Nanobody edits against an Acetobacteraceae helix-turn-helix protein

The surface covered by this nanobody took in the target's N-terminal loop, the helix that follows it and a second helix near the C-terminus. The target was a helix-turn-helix domain-containing protein from Acetobacteraceae. All structures here were modeled, and every statement about binding is a prediction drawn from those models, with nothing measured.

Target sequence: MMLIPTPADIECAAARQGQSIGDVCKRAGVARSTFQRWKSGETSPTISVLTKLVKALGENNETPDPNSEAA

Starting nanobody: EVQLVESGGGLVQPGGSLRLSCAASGYTSSILGTGWYRQAPGKGREFVAAIYLAGSIDYADSVKGRFTISRDNSKNTVYLQMNSLRAEDTAVYYCAAATIHLVDGLYWGQGTQVTVSS

Here is the predicted structure of the unmutated complex.
Amino acid sequence: MMLIPTPADIECAAARQGQSIGDVCKRAGVARSTFQRWKSGETSPTISVLTKLVKALGENNETPDPNSEAA
Amino acid sequence: EVQLVESGGGLVQPGGSLRLSCAASGYTSSILGTGWYRQAPGKGREFVAAIYLAGSIDYADSVKGRFTISRDNSKNTVYLQMNSLRAEDTAVYYCAAATIHLVDGLYWGQGTQVTVSS
């Protein structure tokens, strides 16, 4: 069994970096609807989707627009 | 780069308690989840417990009700409170972290020995 982040963990990490989940998805090249289906439990993420989202978290402050008050 | 240092292991009697600590340093804002694995002599490494960034917690069935994982974010430290210890809990306990570099695997600590013996 491995430590695998959940959608909530991705959102929390984005908020700590001052980014919305929409900004992270945009930077990752992942449709927001793909993330929402994962969050709702309709789908499981592919390794590719997870990798893209996680890598986008490492590119903090790429989009100064987003409201960073989401938790 | 994340570094993990475990502490709190030792020799304890059956029924006793220990509290393990995993102190993280380096790029700790990259951590998405931190957990504990253990490896008994001659066996593979097995999952024990995890606490994730958003607060979700998982336990292996063999430790539920006896072990409690917790976190102090101000200290970048994750704790494993181990109660009602049994001989079969004897193992090297490793801290592991999932980070934004998850595709390259987990970060691991050096391990801390827990020995449960009368």
């Amino acid at each position: 069994m491995m430590l695998i982040p959940t959608p909530a963990d991705i959102e929390c990490a984005a908020a700590r970096q001052g980014q919305s989940i929409g900004d992270v998805c945009k930077r990752a090249g992942v449709a927001r609807s793909t993330f929402q289906r994962w969050k709702s439990g309709e789908t499981s993420p592919t390794i590719s989707v997870l990798t893209k989202l996680v890598k986008a978290l490492g590119e903090n402050n790429e989009t100064p627009d987003p409201n960073s008050e989401a938790a | 780069e994340v570094q993990l240092v475990e502490s709190g292991g030792g020799l304890v009697q059956p029924g006793g308690s220990l509290r393990l600590s995993c102190a993280a340093s380096g790029y700790t804002s990259s951590i998405l989840g931190t957990g504990w694995y253990r490896q008994a002599p001659g066996k593979g490494r097995e999952f024990v417990a995890a606490i994730y960034l958003a607060g979700s917690i998982d336990y292996a069935d063999s430790v539920k009700g006896r072990f409690t994982i917790s976190r102090d974010n101000s200290k970048n430290t994750v704790y494993l409170q181990m109660n009602s210890l049994r001989a079969e809990d004897t193992a090297v306990y490793y801290c592991a972290a999932a980070t934004i570099h998850l595709v390259d695997g987990l970060y691991w600590g050096q391990g801390t020995q827990v020995t449960v013996s009368s």

Residues are numbered sequentially along each chain, without an antibody numbering scheme. All edits were to the binder, and each candidate was made from and compared with the current lead, initially the starting nanobody.

The first candidate was A54->W in CDR2. The alanine lay against target A8 and D9, and its backbone formed a hydrogen bond to D9. Predicted binding was weaker. The variant could not be placed reliably on the target, perhaps because an indole ring needs more room than exists where the binder's backbone runs so close to a helix.

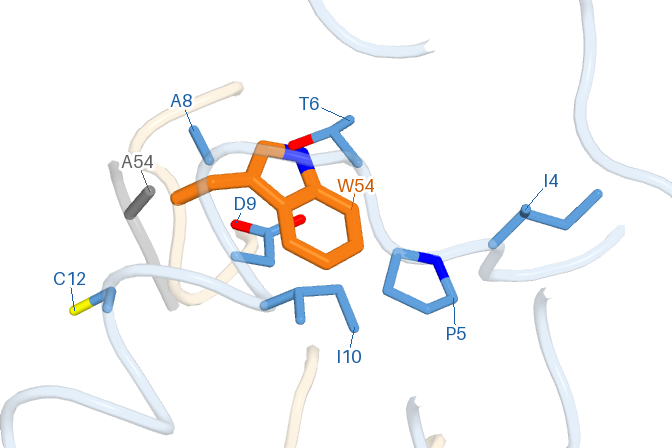
A54->W overlaid on the earlier pose near target A8, D9 and C12, with the old side chain in gray, the new one in orange and target residues in blue. These views use one predicted model apiece and draw its polar contacts as dashes; the text goes by what most predictions agree on, which may be fewer bonds.

A54->R replaced the same alanine beside target A8 and D9. It too was predicted to bind worse, and no dependable binding arrangement emerged. Arginine could in principle pair with the acidic D9, but the two results together suggested that a large side chain fits poorly here, whatever its charge.

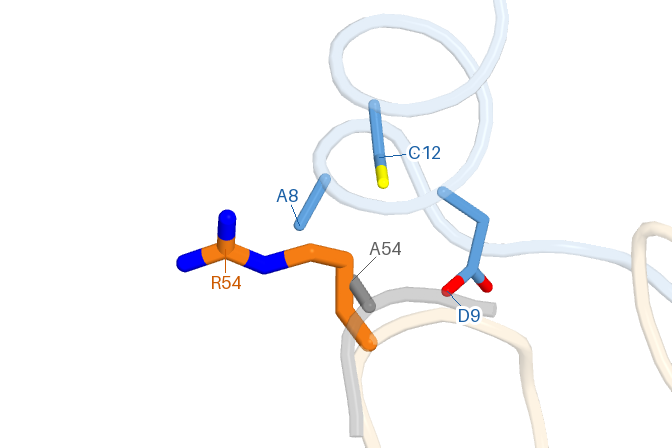
A54->R beside target A8, D9 and C12.

A97->V altered a CDR3 alanine that only grazed target L3. Predicted affinity was essentially unchanged, and the edit was not kept. Valine made equally marginal contact with L3, so its extra methyl groups probably buried little more of the target.

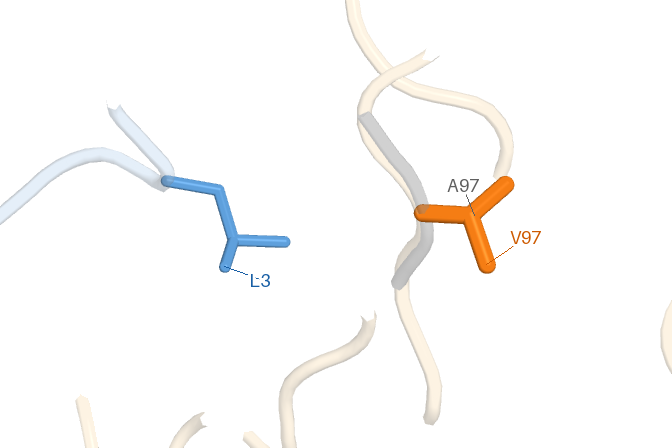
A97->V and target L3, with the old binder overlaid on the new pose.

I100->R + V103->E put charges into CDR3, where I100 had rested on target L57 and G58, and V103 on target T51. The pair underperformed in silico, leaving the complex uncertain. Burying charges in place of nonpolar contacts was a plausible cost, although the effect could not be assigned to either edit.

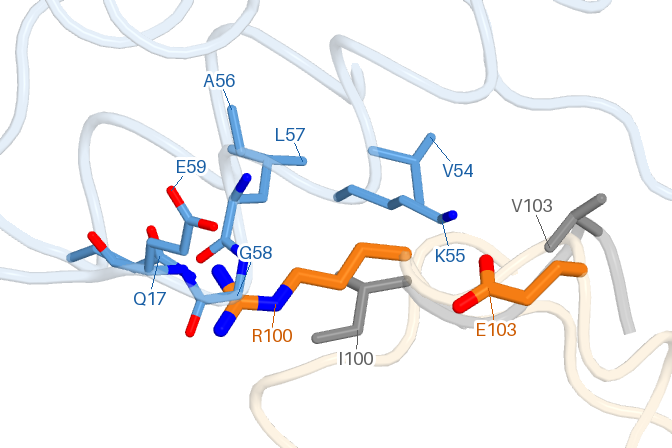
I100->R + V103->E overlaid on the earlier pose, near target V54, K55, L57 and G58.

S29->Y + G33->A changed CDR1. S29 had no consistent contact with the target, and G33 just brushed target L3. Predicted affinity rose, and this candidate became the current lead. Y29 now leaned on target R16 and A33 met L3, while the framework's F47 lost its contact with target M1. An aromatic ring can lie along an arginine side chain, and a methyl group can fill a small gap beside leucine, so either edit or both may have contributed.

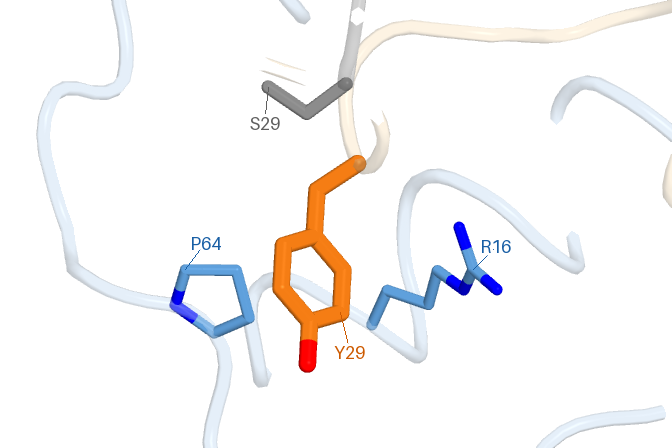
S29->Y with target R16 and P64.

I100->V trimmed one carbon from the side chain that sat on target L57 and G58. This candidate was predicted to bind better, and the edit was carried forward. Valine kept both partners, and binder V103 regained the contact with target T51 seen in the starting design. The shorter side chain may have let CDR3 settle more comfortably against the helix while remaining nonpolar.

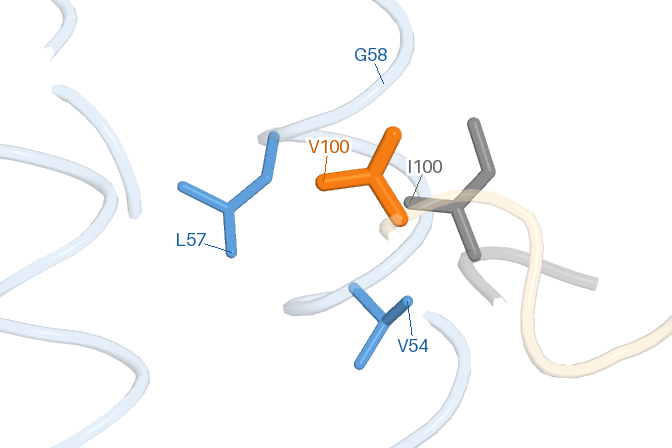
I100->V against target V54, L57 and G58.

V103->I lengthened the residue touching target T51. Predicted binding held level, so valine stayed. Isoleucine touched the same threonine and found no new partner, which suggested that either branched side chain could serve.

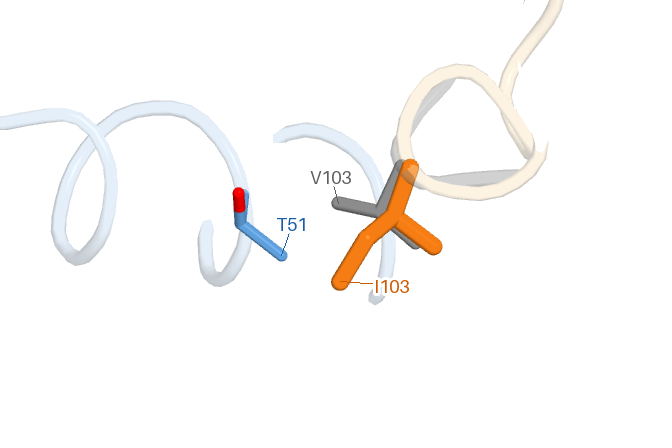
V103->I at target T51, with the old binder superimposed on the new pose.

L102->M exchanged a CDR3 leucine in contact with target M2 and P5. The candidate performed about as well as the current lead in silico and was set aside. Methionine kept P5 but traded M2 for target V54, apparently an even exchange of hydrophobic contacts.

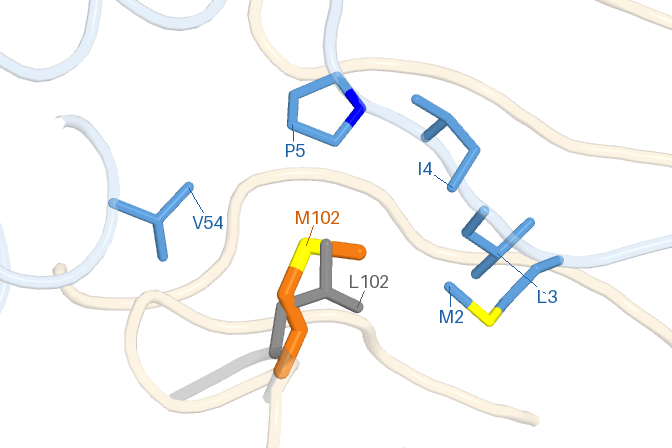
L102->M among target M2, P5 and V54.

I57->T changed a binder residue in CDR2 that made no lasting contact with the target. The edit was expected neither to help nor to hurt, and it was not retained. Threonine also stayed clear of the target, which probably explained why the added polarity mattered so little.

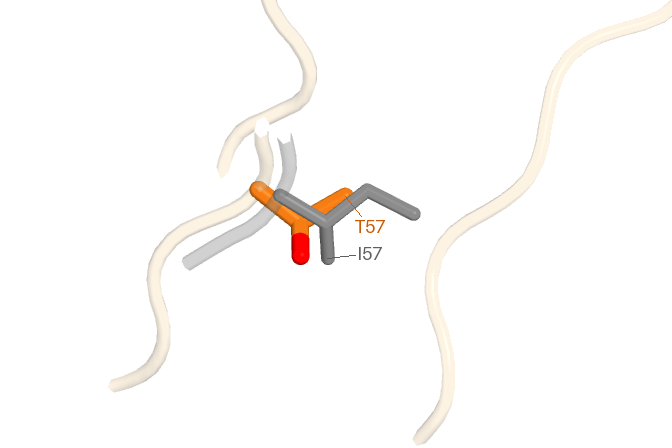
I57->T, with no target residue near enough to be drawn.

G35->P replaced a glycine at the end of CDR1 that was only just within reach of target L3. Predicted affinity fell sharply, and the modeling gave no trustworthy complex. Proline restricts the backbone and removes an amide hydrogen, so it may have distorted the strand that supports the loop.

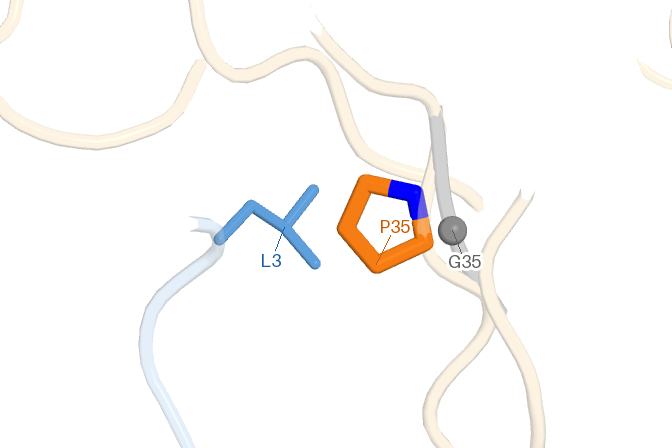
G35->P overlaid on the earlier pose, next to target L3.

L53->N edited the CDR2 leucine that lay across target C12, A13 and R16 and hydrogen-bonded through its backbone to target D9. Predicted binding was much weaker. Asparagine formed a hydrogen bond to the backbone of D9 and touched D9 and C12, but no longer reached A13 or R16. The polar contact seemed a poor substitute for leucine's nonpolar coverage of the helix.

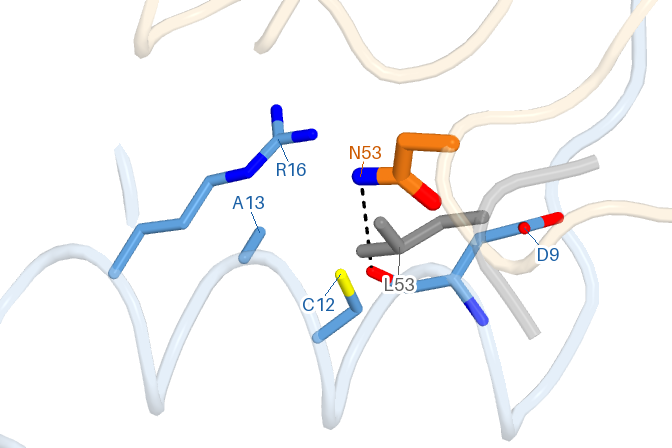
L53->N facing target D9, C12, A13 and R16.

G26->P + A33->M combined two CDR1 edits. G26 had no regular partner on the target, whereas A33 touched target L3. The candidate underperformed badly in silico, and its position on the target was unresolved. Methionine might have crowded L3, or proline might have strained the loop; the paired edit could not distinguish these possibilities.

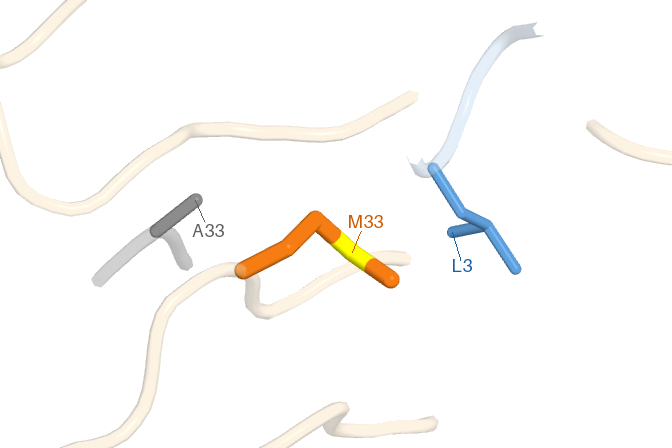
A33->M beside target L3.

Y52->N + L106->N replaced a CDR2 tyrosine resting on target D9 and a CDR3 leucine resting on target L3. This candidate was predicted to bind far worse. No reliable contacts could be read from the model. Two small polar side chains probably left the target less well covered, though the share of each edit was unknown.

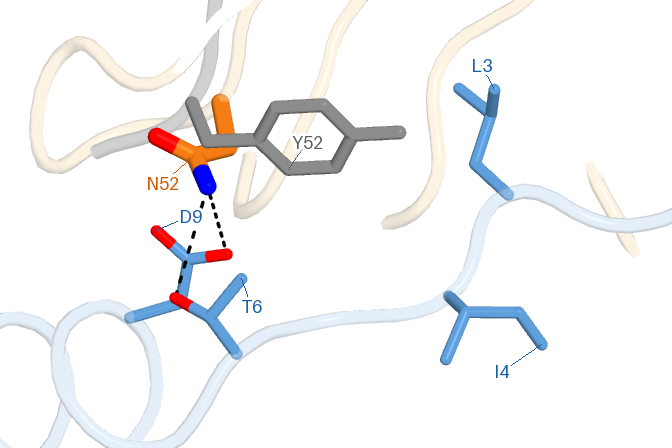
Y52->N near target L3, I4, T6 and D9.

L53->W + A98->N changed the leucine spanning target C12, A13 and R16, with its backbone bond to D9, and a CDR3 alanine touching target L3. Predicted affinity fell steeply, with no convincing placement of the binder. Tryptophan may have been too bulky for the helix face, or asparagine poorly suited to the space beside L3. Neither edit was tested alone.

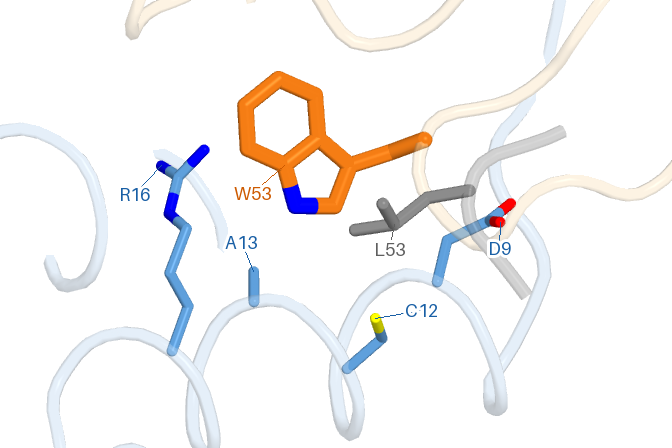
L53->W alongside target D9, C12, A13 and R16.

A98->R substituted that same alanine next to target L3. Predicted binding was stronger, and the candidate became the current lead. Arginine gave up the L3 contact, lay against target M1 and hydrogen-bonded to the backbone of target M2. Binder L106 and W108 also gained contact with M2, and binder V103 with target K55. The long side chain, with hydrogen-bond donors at its tip, may have held the target's N-terminus where neighboring hydrophobic residues could reach it.

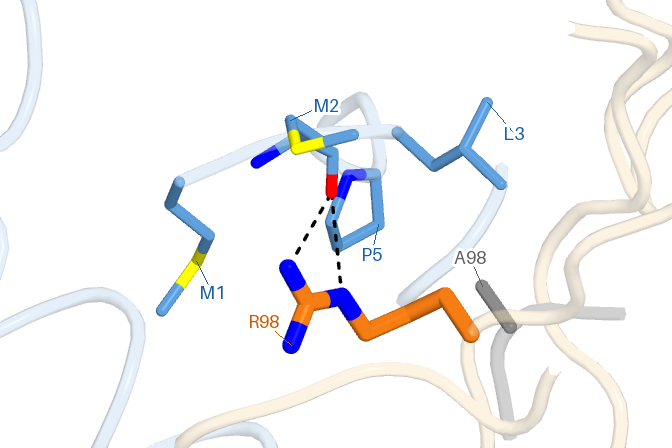
A98->R with target M1, M2, L3 and P5.

L32->I altered the branching of a CDR1 side chain that bridged target P5 and V54. Predicted affinity stayed about the same, and leucine was retained. Isoleucine kept P5 and lost V54, while binder A33 and R98 picked up contacts with target L3. These shifts may have offset one another.

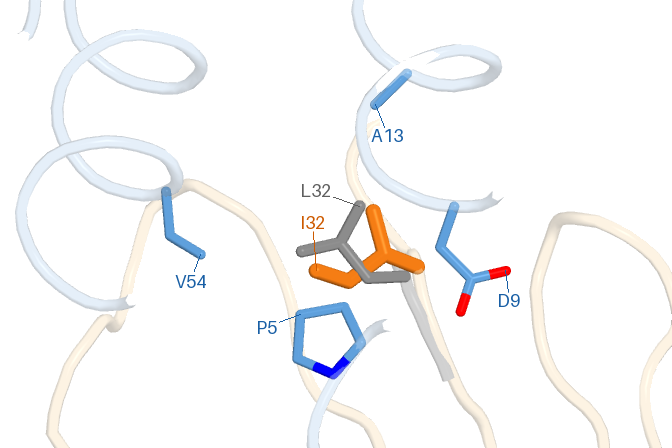
L32->I near target P5, D9, A13 and V54.

The best design overall carried S29->Y + G33->A + A98->R + I100->V. It was predicted to bind far better than the starting nanobody, and its interface was modeled with confidence.

Final nanobody: EVQLVESGGGLVQPGGSLRLSCAASGYTYSILATGWYRQAPGKGREFVAAIYLAGSIDYADSVKGRFTISRDNSKNTVYLQMNSLRAEDTAVYYCAARTVHLVDGLYWGQGTQVTVSS

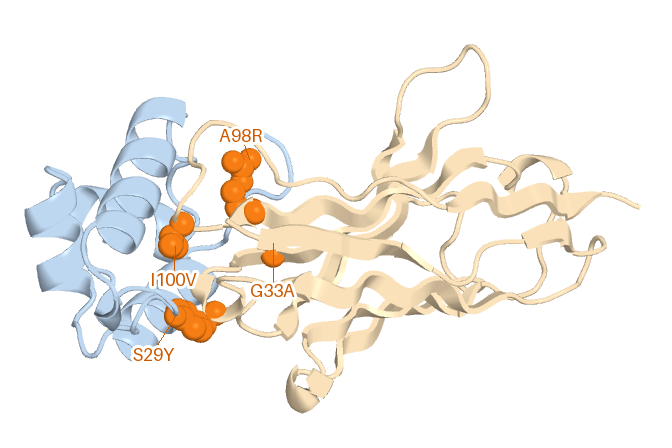
The whole final complex, with the target in pale blue, the binder in pale orange and the side chains that differ from the start as orange spheres.

Taken together, the predictions favored a largely hydrophobic binding surface with a few well-placed hydrogen bonds. At the target's N-terminal loop, binder Y37, L106 and W108 gathered around target M2, and binder Y37, Y52 and L106 covered target L3. Arginine at binder position 98 added a hydrogen bond to the loop's backbone, and binder L32 linked target P5 with V54.

Along the target's first helix, the favored binder residues were an aromatic Y52 by target D9, a medium-sized nonpolar L53 over target C12, A13 and R16, and a small A54 with its backbone bonded to D9. Binder Y29 and A33 were favored as a pair, and in the final model Y29 bonded through its backbone to target R16. On the helix near the C-terminus, compact nonpolar side chains suited binder positions 100 and 103, with V100 on target L57 and G58 and V103 on target T51, V54 and K55. Binder H101, never varied, touched target G58 and N61.

The predictions argued against bulk at binder position 54, asparagine at 53 and proline at 35. With less certainty, because the edits came in pairs, they also disfavored charges at 100 and 103, asparagines at 52 and 106, proline at 26 with methionine at 33, and tryptophan at 53 with asparagine at 98. The modest substitutions tried at 32, 57, 97, 102 and 103 made little predicted difference.